Scientist: What stands out on this target's surface?

Colleague: A lysine in a short, leucine-rich helix. It is a positive charge in greasy surroundings, and next to it a loop displays a tyrosine, prolines and another leucine. The target is a peptidoglycan-N-acetylglucosamine deacetylase from Clostridiaceae, possibly one domain of it. The structures and binding outcomes we discuss are all computed; none has been measured at the bench.

Scientist: Which sequences do we start from?

Colleague: These two, the second being a small binder of two helices and a pair of strands.

Target: MIRYIIQSTDTMNSIAKRFGVPLKSVLLANPYLNPLYVRPGIMIFIPLPSYRFVTYDILGSANKISKTQMNMLTAWRKYIVQLARNHLNEMYINGSPIENNVSLTFDDGPDSSVTPRVLDILKSNDIKANFFFVGTQINYFPNIVKRAYDEGHLILNHSWNHPYFTKINIKIIREEIILTENRIKDIIGKRPALVRPPYGATDEKVLTAINGTNNKIVIWSIDSMDWVQNVDKQTIIKNILNNVRPGDIILMHSSMGHKIDVEVLPEIINGLRRKNYGIVDLSVLLKINPYK
Starting binder: KLSKKERIKDLREYIELFDDFIEDLEDLLKGKSFLKDDGIIYYFDNIDPAQLRIQLKYTKKWRKEAERLLKEAEAEPDD

Folding the sequences together gives this model.
Amino acid sequence: MIRYIIQSTDTMNSIAKRFGVPLKSVLLANPYLNPLYVRPGIMIFIPLPSYRFVTYDILGSANKISKTQMNMLTAWRKYIVQLARNHLNEMYINGSPIENNVSLTFDDGPDSSVTPRVLDILKSNDIKANFFFVGTQINYFPNIVKRAYDEGHLILNHSWNHPYFTKINIKIIREEIILTENRIKDIIGKRPALVRPPYGATDEKVLTAINGTNNKIVIWSIDSMDWVQNVDKQTIIKNILNNVRPGDIILMHSSMGHKIDVEVLPEIINGLRRKNYGIVDLSVLLKINPYK
Amino acid sequence: KLSKKERIKDLREYIELFDDFIEDLEDLLKGKSFLKDDGIIYYFDNIDPAQLRIQLKYTKKWRKEAERLLKEAEAEPDD
Repeated sequence: MIRYIIQSTDTMNSIAKRFGVPLKSVLLANPYLNPLYVRPGIMIFIPLPSYRFVTYDILGSANKISKTQMNMLTAWRKYIVQLARNHLNEMYINGSPIENNVSLTFDDGPDSSVTPRVLDILKSNDIKANFFFVGTQINYFPNIVKRAYDEGHLILNHSWNHPYFTKINIKIIREEIILTENRIKDIIGKRPALVRPPYGATDEKVLTAINGTNNKIVIWSIDSMDWVQNVDKQTIIKNILNNVRPGDIILMHSSMGHKIDVEVLPEIINGLRRKNYGIVDLSVLLKINPYK
Repeated sequence: KLSKKERIKDLREYIELFDDFIEDLEDLLKGKSFLKDDGIIYYFDNIDPAQLRIQLKYTKKWRKEAERLLKEAEAEPDD
């Protein structure tokens, strides 16, 4: 709560707008404040922002997977979205639905080929993005992690060995997170506060494990489907550009075997910009501290 | 200083706000712990039901007052 003295030029709308909070939250914090009669010199409480965005459905499809596989993916997505709705302070699917921003995220790197080429394209377009790096890959390519950090990207946690977190116990989950956290700290001097579980595999046990490490979970709201075997460029581009909404977290990959992501990335950037989206990192999109 | 037209617009906007807020306060009293506004979820810790009932009471009074003021403004001569 911030204490604020109403000024002679204030309206209730101007106060709410100035502090970036909804007018209803100011009214809720000040139960005797009659908004019809704004009086200068009255002290009011401005609530600290304690809000989460409406949780989106996860979008993305591909003709190259069977109907059965797509039905299983759809069922998994519904479960994950509902889990996030029940854990608003610990788990993120999307950012603000009213700000015209999106965020690009890249899983499974670094490697010696695809990751540097993604970084080259991001630099040439003046974009900051997010890399969920795997600990074993960080060990092979610490210089690429350092480059990504120095170029202004977020360096985030994608486990140590890329296991299904839902198939291992809490102790092993915490080991996977802490090992990668420590390795990232050794390279960039900061500990990541954001984890994306491999495969997005999350349940109540995984949430309990990750909360005990002072991390939050980030999933995605648009799946590019770039992980589907033999997927074409047009499928990836359409999954992003035809489905994009304000606040979307976009899943792509930056590891070996993902040359297609390099090839489509310029068109995706141009298409998002033509639709008047800002492309920002997760700290801006989610209004959270990405490091601890 | 607001014109007649501006005051009428403001009063109509406040009536809409009060109607929407009354609905939200009633939902909170039914056990919701959050409010939705324009695609944003506002999460509130430690909501006191006694405070909510007081706020609901006063918000209903202020809605009635805004409606009365609107009728009076509409009956005024044009600026």

The lysine is the target's K24. In the starting model, D20 and D24 on the binder's first helix form salt bridges with it, while F21 covers the target's L27 and L28. F18 sits on P35 and L36, the second helix lays Y58 and W62 against Y32, and the second strand pairs with the target around R52. Every substitution below is in the binder.

Scientist: Step 1 is Y14H with L25I, both on the first helix. Does the pair make the binder bind the target better?

Colleague: No, predicted binding stays about the same, so the parent sequence is unchanged. Y14 touches P35 and L36 and hydrogen-bonds to the backbone of P35, and H14 does all of that too. L25 has only a faint contact with the target's L28, which I25 loses. A likely reason for the tie is that histidine, also aromatic and polar, can stand in for tyrosine here.

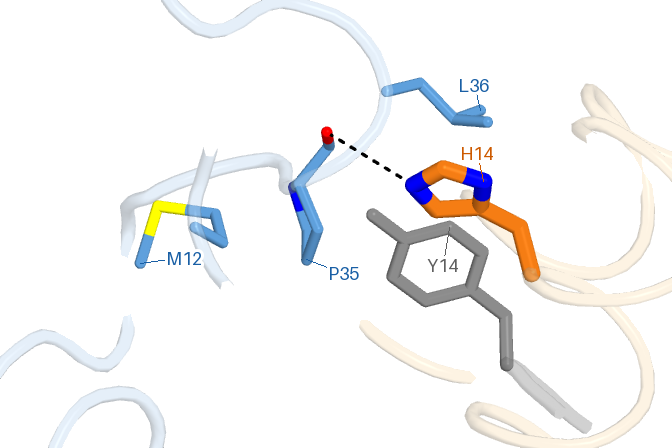
Y14H in close-up, with the old side chain in gray, the new one in orange and the target's M12, P35 and L36 in blue. Here and below, any dashes link polar atoms that lie close in one sampled model; the discussion ignores those that don't recur across predictions.

Scientist: Step 2 combines I41R, on the second strand, with Q51Y, on the second helix. Can I order it without worrying about losing binding?

Colleague: No, binding is predicted to drop, and the parent sequence stays. I41 pairs with R52 through the backbone and rests on F53 and V54; Q51 hydrogen-bonds to the backbone of L28. The model can't place the variant reliably, so its contacts don't tell us which substitution does the harm.

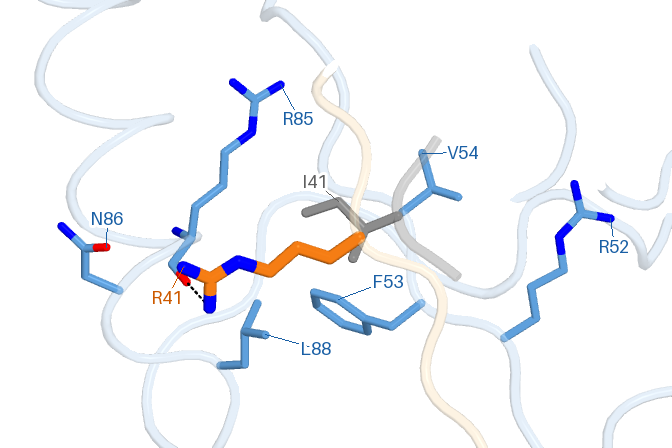
I41R in close-up, with the target's R52, F53, V54, R85, N86 and L88.

Scientist: Step 3 is F44Y on the second strand plus Q55N on the second helix. What consequence does it have for binding?

Colleague: Binding is predicted to become stronger, and this variant becomes the parent sequence. F44 touches only the target's L28. Y44 keeps that contact, adds P47 and P49, and hydrogen-bonds to S25. N55 repeats what Q55 does: a hydrogen bond to the backbone of L27 and contact with L28 and P31. The tyrosine's added hydroxyl may help by giving S25 a polar partner, though the two substitutions aren't separated.

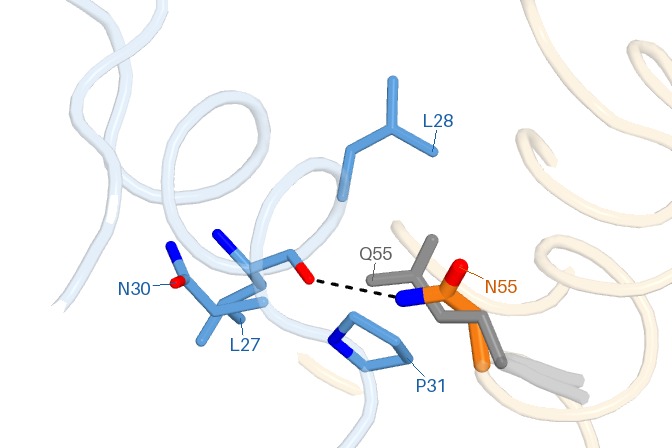
Q55N in close-up, with the target's L27, L28, N30 and P31.

Scientist: Step 4 brings D37E, on the first strand, and Q51L, on the second helix. Does the variant gain or lose affinity?

Colleague: Neither; predicted affinity is unchanged, and the parent sequence stands. D37 touches P22, whereas E37 only grazes K24. L51 gives up the hydrogen bond to the backbone of L28 and touches P31 instead. Perhaps that greasy contact offsets the lost polar one.

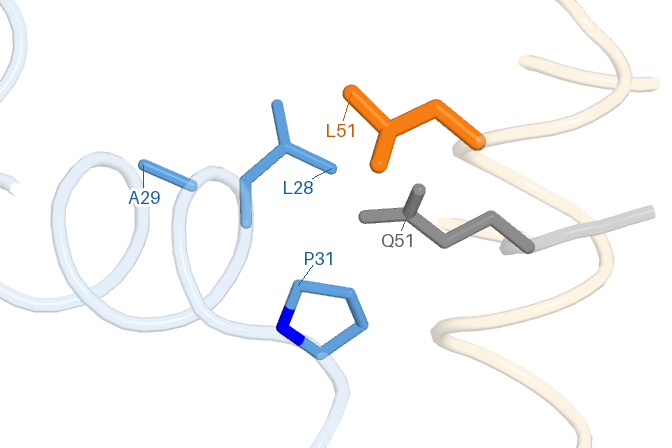
Q51L in close-up, with the target's L28, A29 and P31.

Scientist: Step 5 is D20L on the first helix and Y43L on the second strand. Is it worse than the parent sequence?

Colleague: No, the two are predicted to be comparable, so nothing is carried forward. L20 loses the salt bridge with K24 and hardly touches it. L43 keeps the backbone pairing with S50 and adds contact with R52. The binder's D24 still holds K24, which may cushion the loss of one acid.

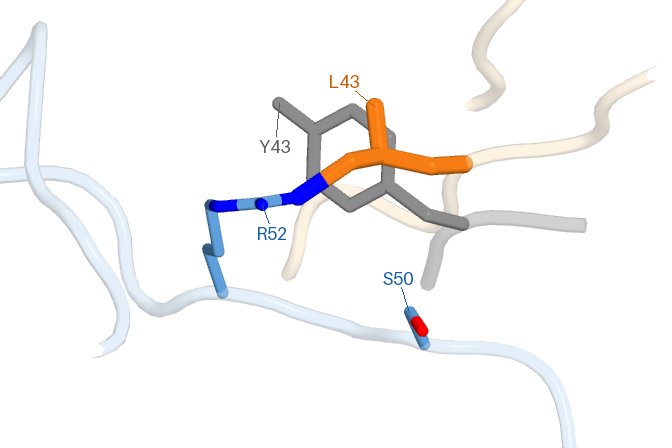
Y43L in close-up, with the target's S50 and R52.

Scientist: Step 6 is D27N, on the first helix, with W62F, on the second. What is the expected outcome relative to the parent sequence?

Colleague: Likely improved, and this becomes the new parent sequence. Position 27 has no steady target contact before or after. W62 lies across Y32, L33, N34 and P35; F62 keeps all but P35. The contacts don't explain the gain, since the smaller ring touches less. It may simply fit the loop more easily, but D27N came along with it.

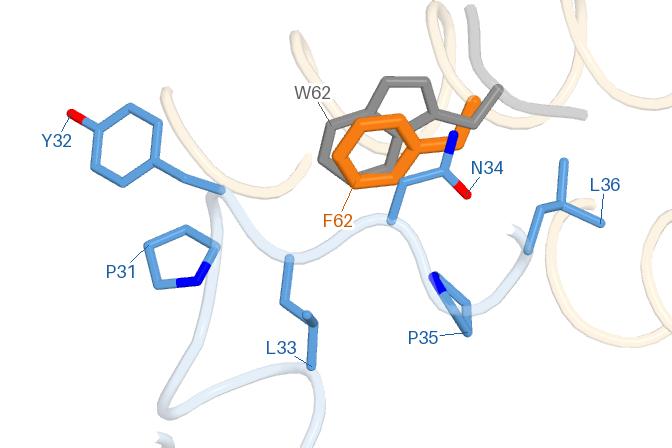
W62F in close-up, with the target's P31, Y32, L33, N34, P35 and L36.

Scientist: Step 7 returns to position 14 with Y14R, alongside L35I on the first strand. Does this make the binder bind better?

Colleague: No, predicted binding stays about the same, and the parent sequence is kept. Y14 now touches P35 and L36. R14 keeps L36, drops P35 and hydrogen-bonds to N13. I35 holds the K24 contact of L35 and adds the target's L28. The new polar contact may make up for the lost greasy one.

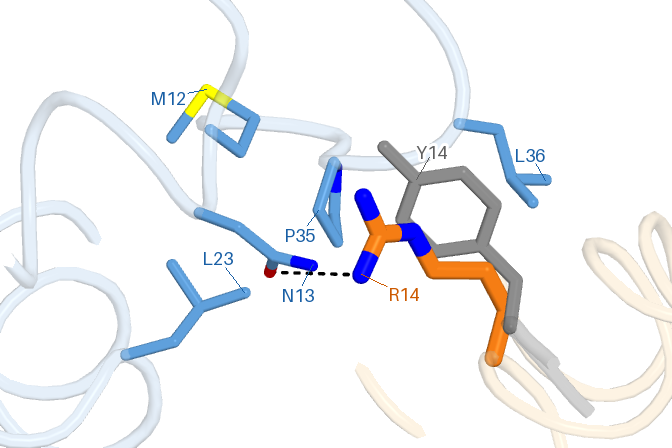
Y14R in close-up, with the target's M12, N13, L23, P35 and L36.

Scientist: Step 8 is F21Y on the first helix and F62W on the second, the latter restoring the starting residue. Can I order it without risking binding?

Colleague: No, binding is predicted to fall, and the parent sequence remains. Y21 keeps K24 and L27 and hydrogen-bonds to the backbone of L28. W62 regains P35 while holding Y32, L33 and N34. Neither site looks poorer, so the contacts don't explain the loss. It does agree with step 6 in favoring phenylalanine at 62, though F21Y could be responsible.

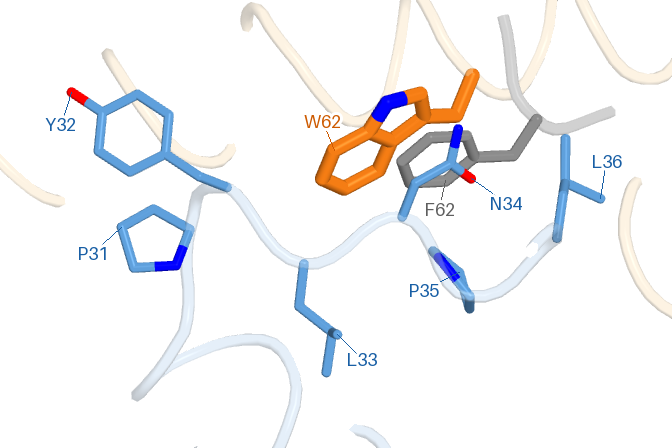
F62W in close-up, with the target's P31, Y32, L33, N34, P35 and L36.

Scientist: Step 9 is L17A on the first helix with I40E at the start of the second strand. What does it do to binding?

Colleague: Binding is predicted to become much weaker, so the parent sequence stays. L17 sits against L23 and L27, and A17 reaches neither. Position 40 has no steady target contact in either version. Losing a greasy side chain beside two leucines is a plausible cause, but I40E isn't cleared.

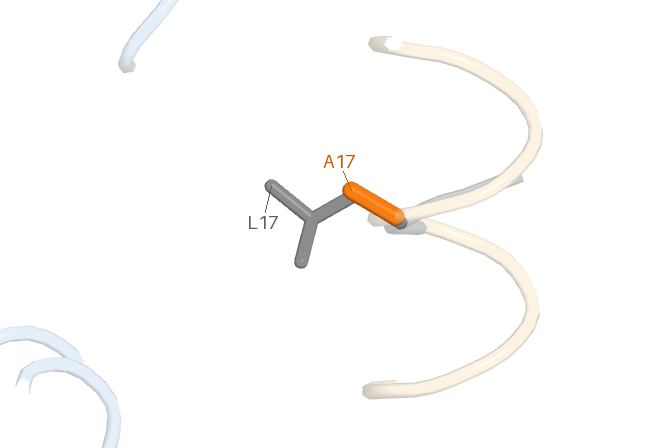
L17A in close-up, the old binder laid onto the new pose, with no target residue close enough to be drawn.

Scientist: Step 10 is Y43W, on the second strand, and Y58I, on the second helix. Does it gain or lose affinity?

Colleague: It is predicted to lose a great deal, and the parent sequence holds. Y43 touches V54, while W43 touches R52 instead. I58 still meets Y32. The whole pose shifts, and hydrogen bonds from K36, Y44 and Q51 to the target's first helix disappear. The bulkier tryptophan may not fit there, but the pair can't be untangled.

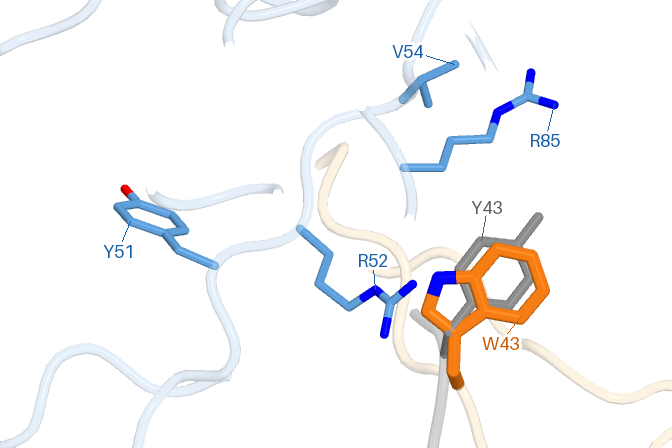
Y43W in close-up, with the target's Y51, R52, V54 and R85.

Scientist: Step 11 has Y14H again, now with L28M, also on the first helix. Is it worse than the parent sequence?

Colleague: No, it is predicted to be better, and it becomes the parent sequence. H14 touches P35 and L36 just as Y14 does, and position 28 of the binder has no steady target contact either way. Elsewhere, F18 gains L36 and Y42 gains I98. Those extra contacts may contribute, but nothing at the two changed sites explains the gain.

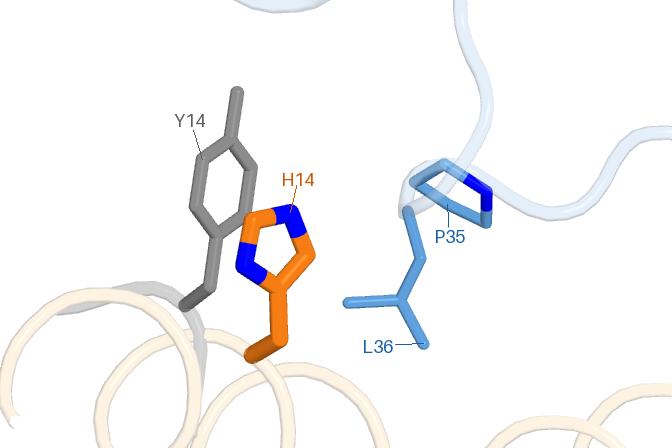
Y14H in close-up, with the target's P35 and L36.

Scientist: Step 12 is F18Y on the first helix with Y43V on the second strand. What outcome is expected?

Colleague: Likely impaired, so the parent sequence is kept. F18 covers P35 and L36; Y18 keeps P35, loses L36 and hydrogen-bonds to N34. Y43 pairs with R52 and covers F53, V54 and L88, whereas V43 pairs with S50 and Y51 and touches only Y51. D37 also loses its contacts with L23 and K24. Valine is probably too small to cover the patch tyrosine does, though F18Y may share the blame.

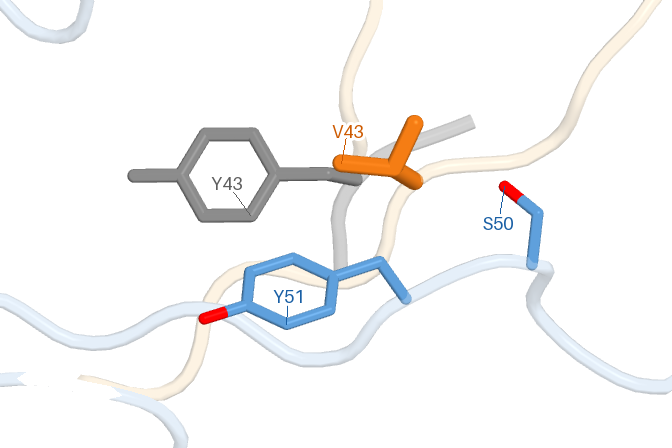
Y43V in close-up, the old binder laid onto the new pose, with the target's S50 and Y51.

Scientist: Step 13 is K1G at the very start of the chain, plus I41R again. Does it make the binder bind better?

Colleague: No, predicted binding stays about the same, and the parent sequence is unchanged. Position 1 touches nothing steadily in either version. I41 pairs with V54 and rests on it; R41 does neither. The contacts don't explain why that loss costs so little.

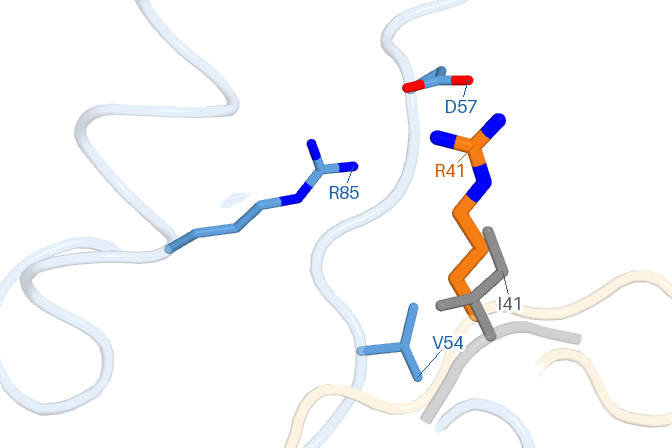
I41R in close-up, with the target's V54, D57 and R85.

Scientist: Step 14 is L11M on the first helix and D37R on the first strand. Can I order it without worrying?

Colleague: No, binding is predicted to drop sharply, and the parent sequence stays. M11 grazes L36 just as L11 does. D37 touches P22 and K24 and hydrogen-bonds to the backbone of L23 and K24; R37 has no steady contact. Putting a positive charge near K24 probably causes repulsion, which makes D37R the likelier culprit.

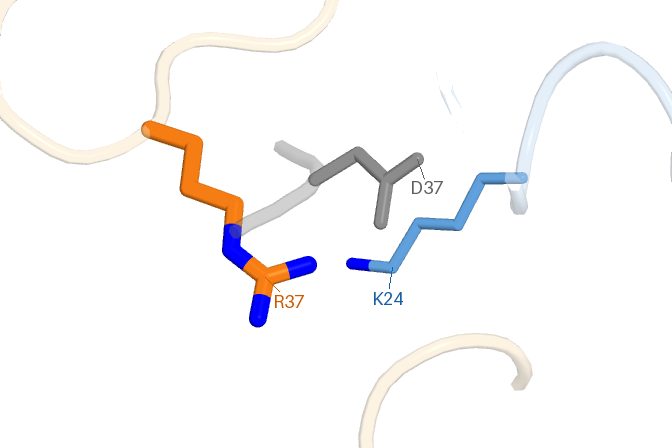
D37R in close-up, the old binder laid onto the new pose, with the target's K24.

Scientist: Step 15 is F18Q on the first helix and A66R on the second. What consequence does it have?

Colleague: Binding is predicted to become far weaker, so the parent sequence stands. F18 covers P35 and L36, and A66 also rests on L36. The variant has no reliable placement, so its new contacts can't be read. Polar and charged side chains probably suit this greasy spot poorly, but the two aren't separated.

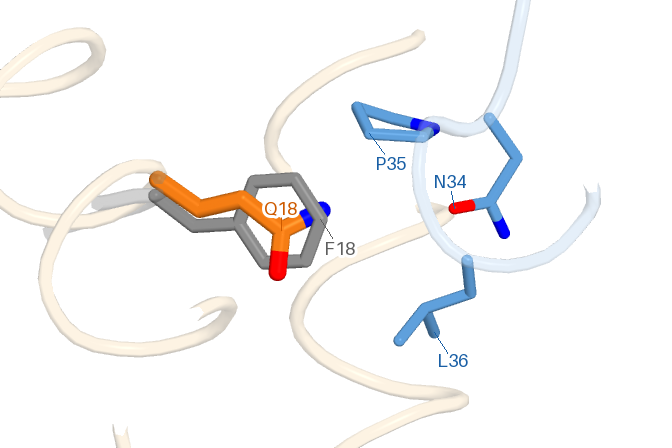
F18Q in close-up, the variant laid onto the earlier design's pose, with the target's N34, P35 and L36.

Scientist: Which sequence is best overall?

Colleague: The one from step 11, predicted to bind far better than the start. It carries Y14H, D27N, L28M, F44Y, Q55N and W62F.

Final binder: KLSKKERIKDLREHIELFDDFIEDLENMLKGKSFLKDDGIIYYYDNIDPAQLRINLKYTKKFRKEAERLLKEAEAEPDD

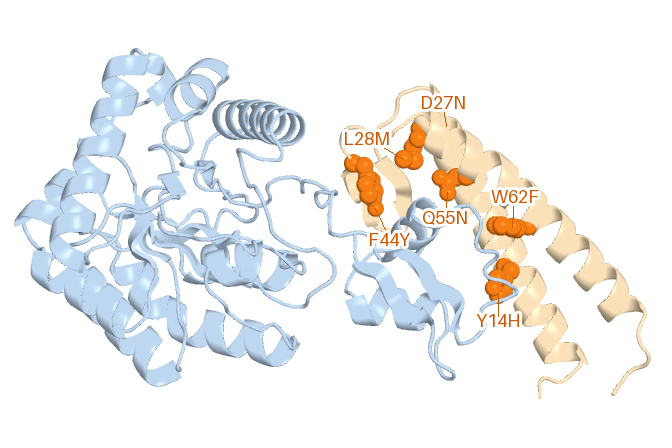
The whole final complex, with the target in pale blue, the binder in pale orange and the side chains that differ from the start as orange spheres.

Scientist: So what does this target want from a binder?

Colleague: The predictions favor greasy side chains on the first helix: L17 against L23 and L27, F21 against L27 and L28, and F18 over P35 and L36. Both variants that replace F18 do worse, though never alone. Around K24 they favor acids. D20 and D24 form salt bridges, and losing D20 is tolerated in one pairing. At 37, aspartate or glutamate is acceptable, while arginine is best avoided.

On the second strand, Y44 suits S25, and Y43 is the safest choice at its position: valine and tryptophan both appear in weaker variants, while leucine holds even in an earlier parent sequence. On the second helix, F62 looks preferable to tryptophan against Y32, L33 and N34, and N55 serves L27, L28 and P31 well. Position 14 is forgiving, accepting tyrosine, histidine or arginine. I41R gives mixed results, so it remains an open question.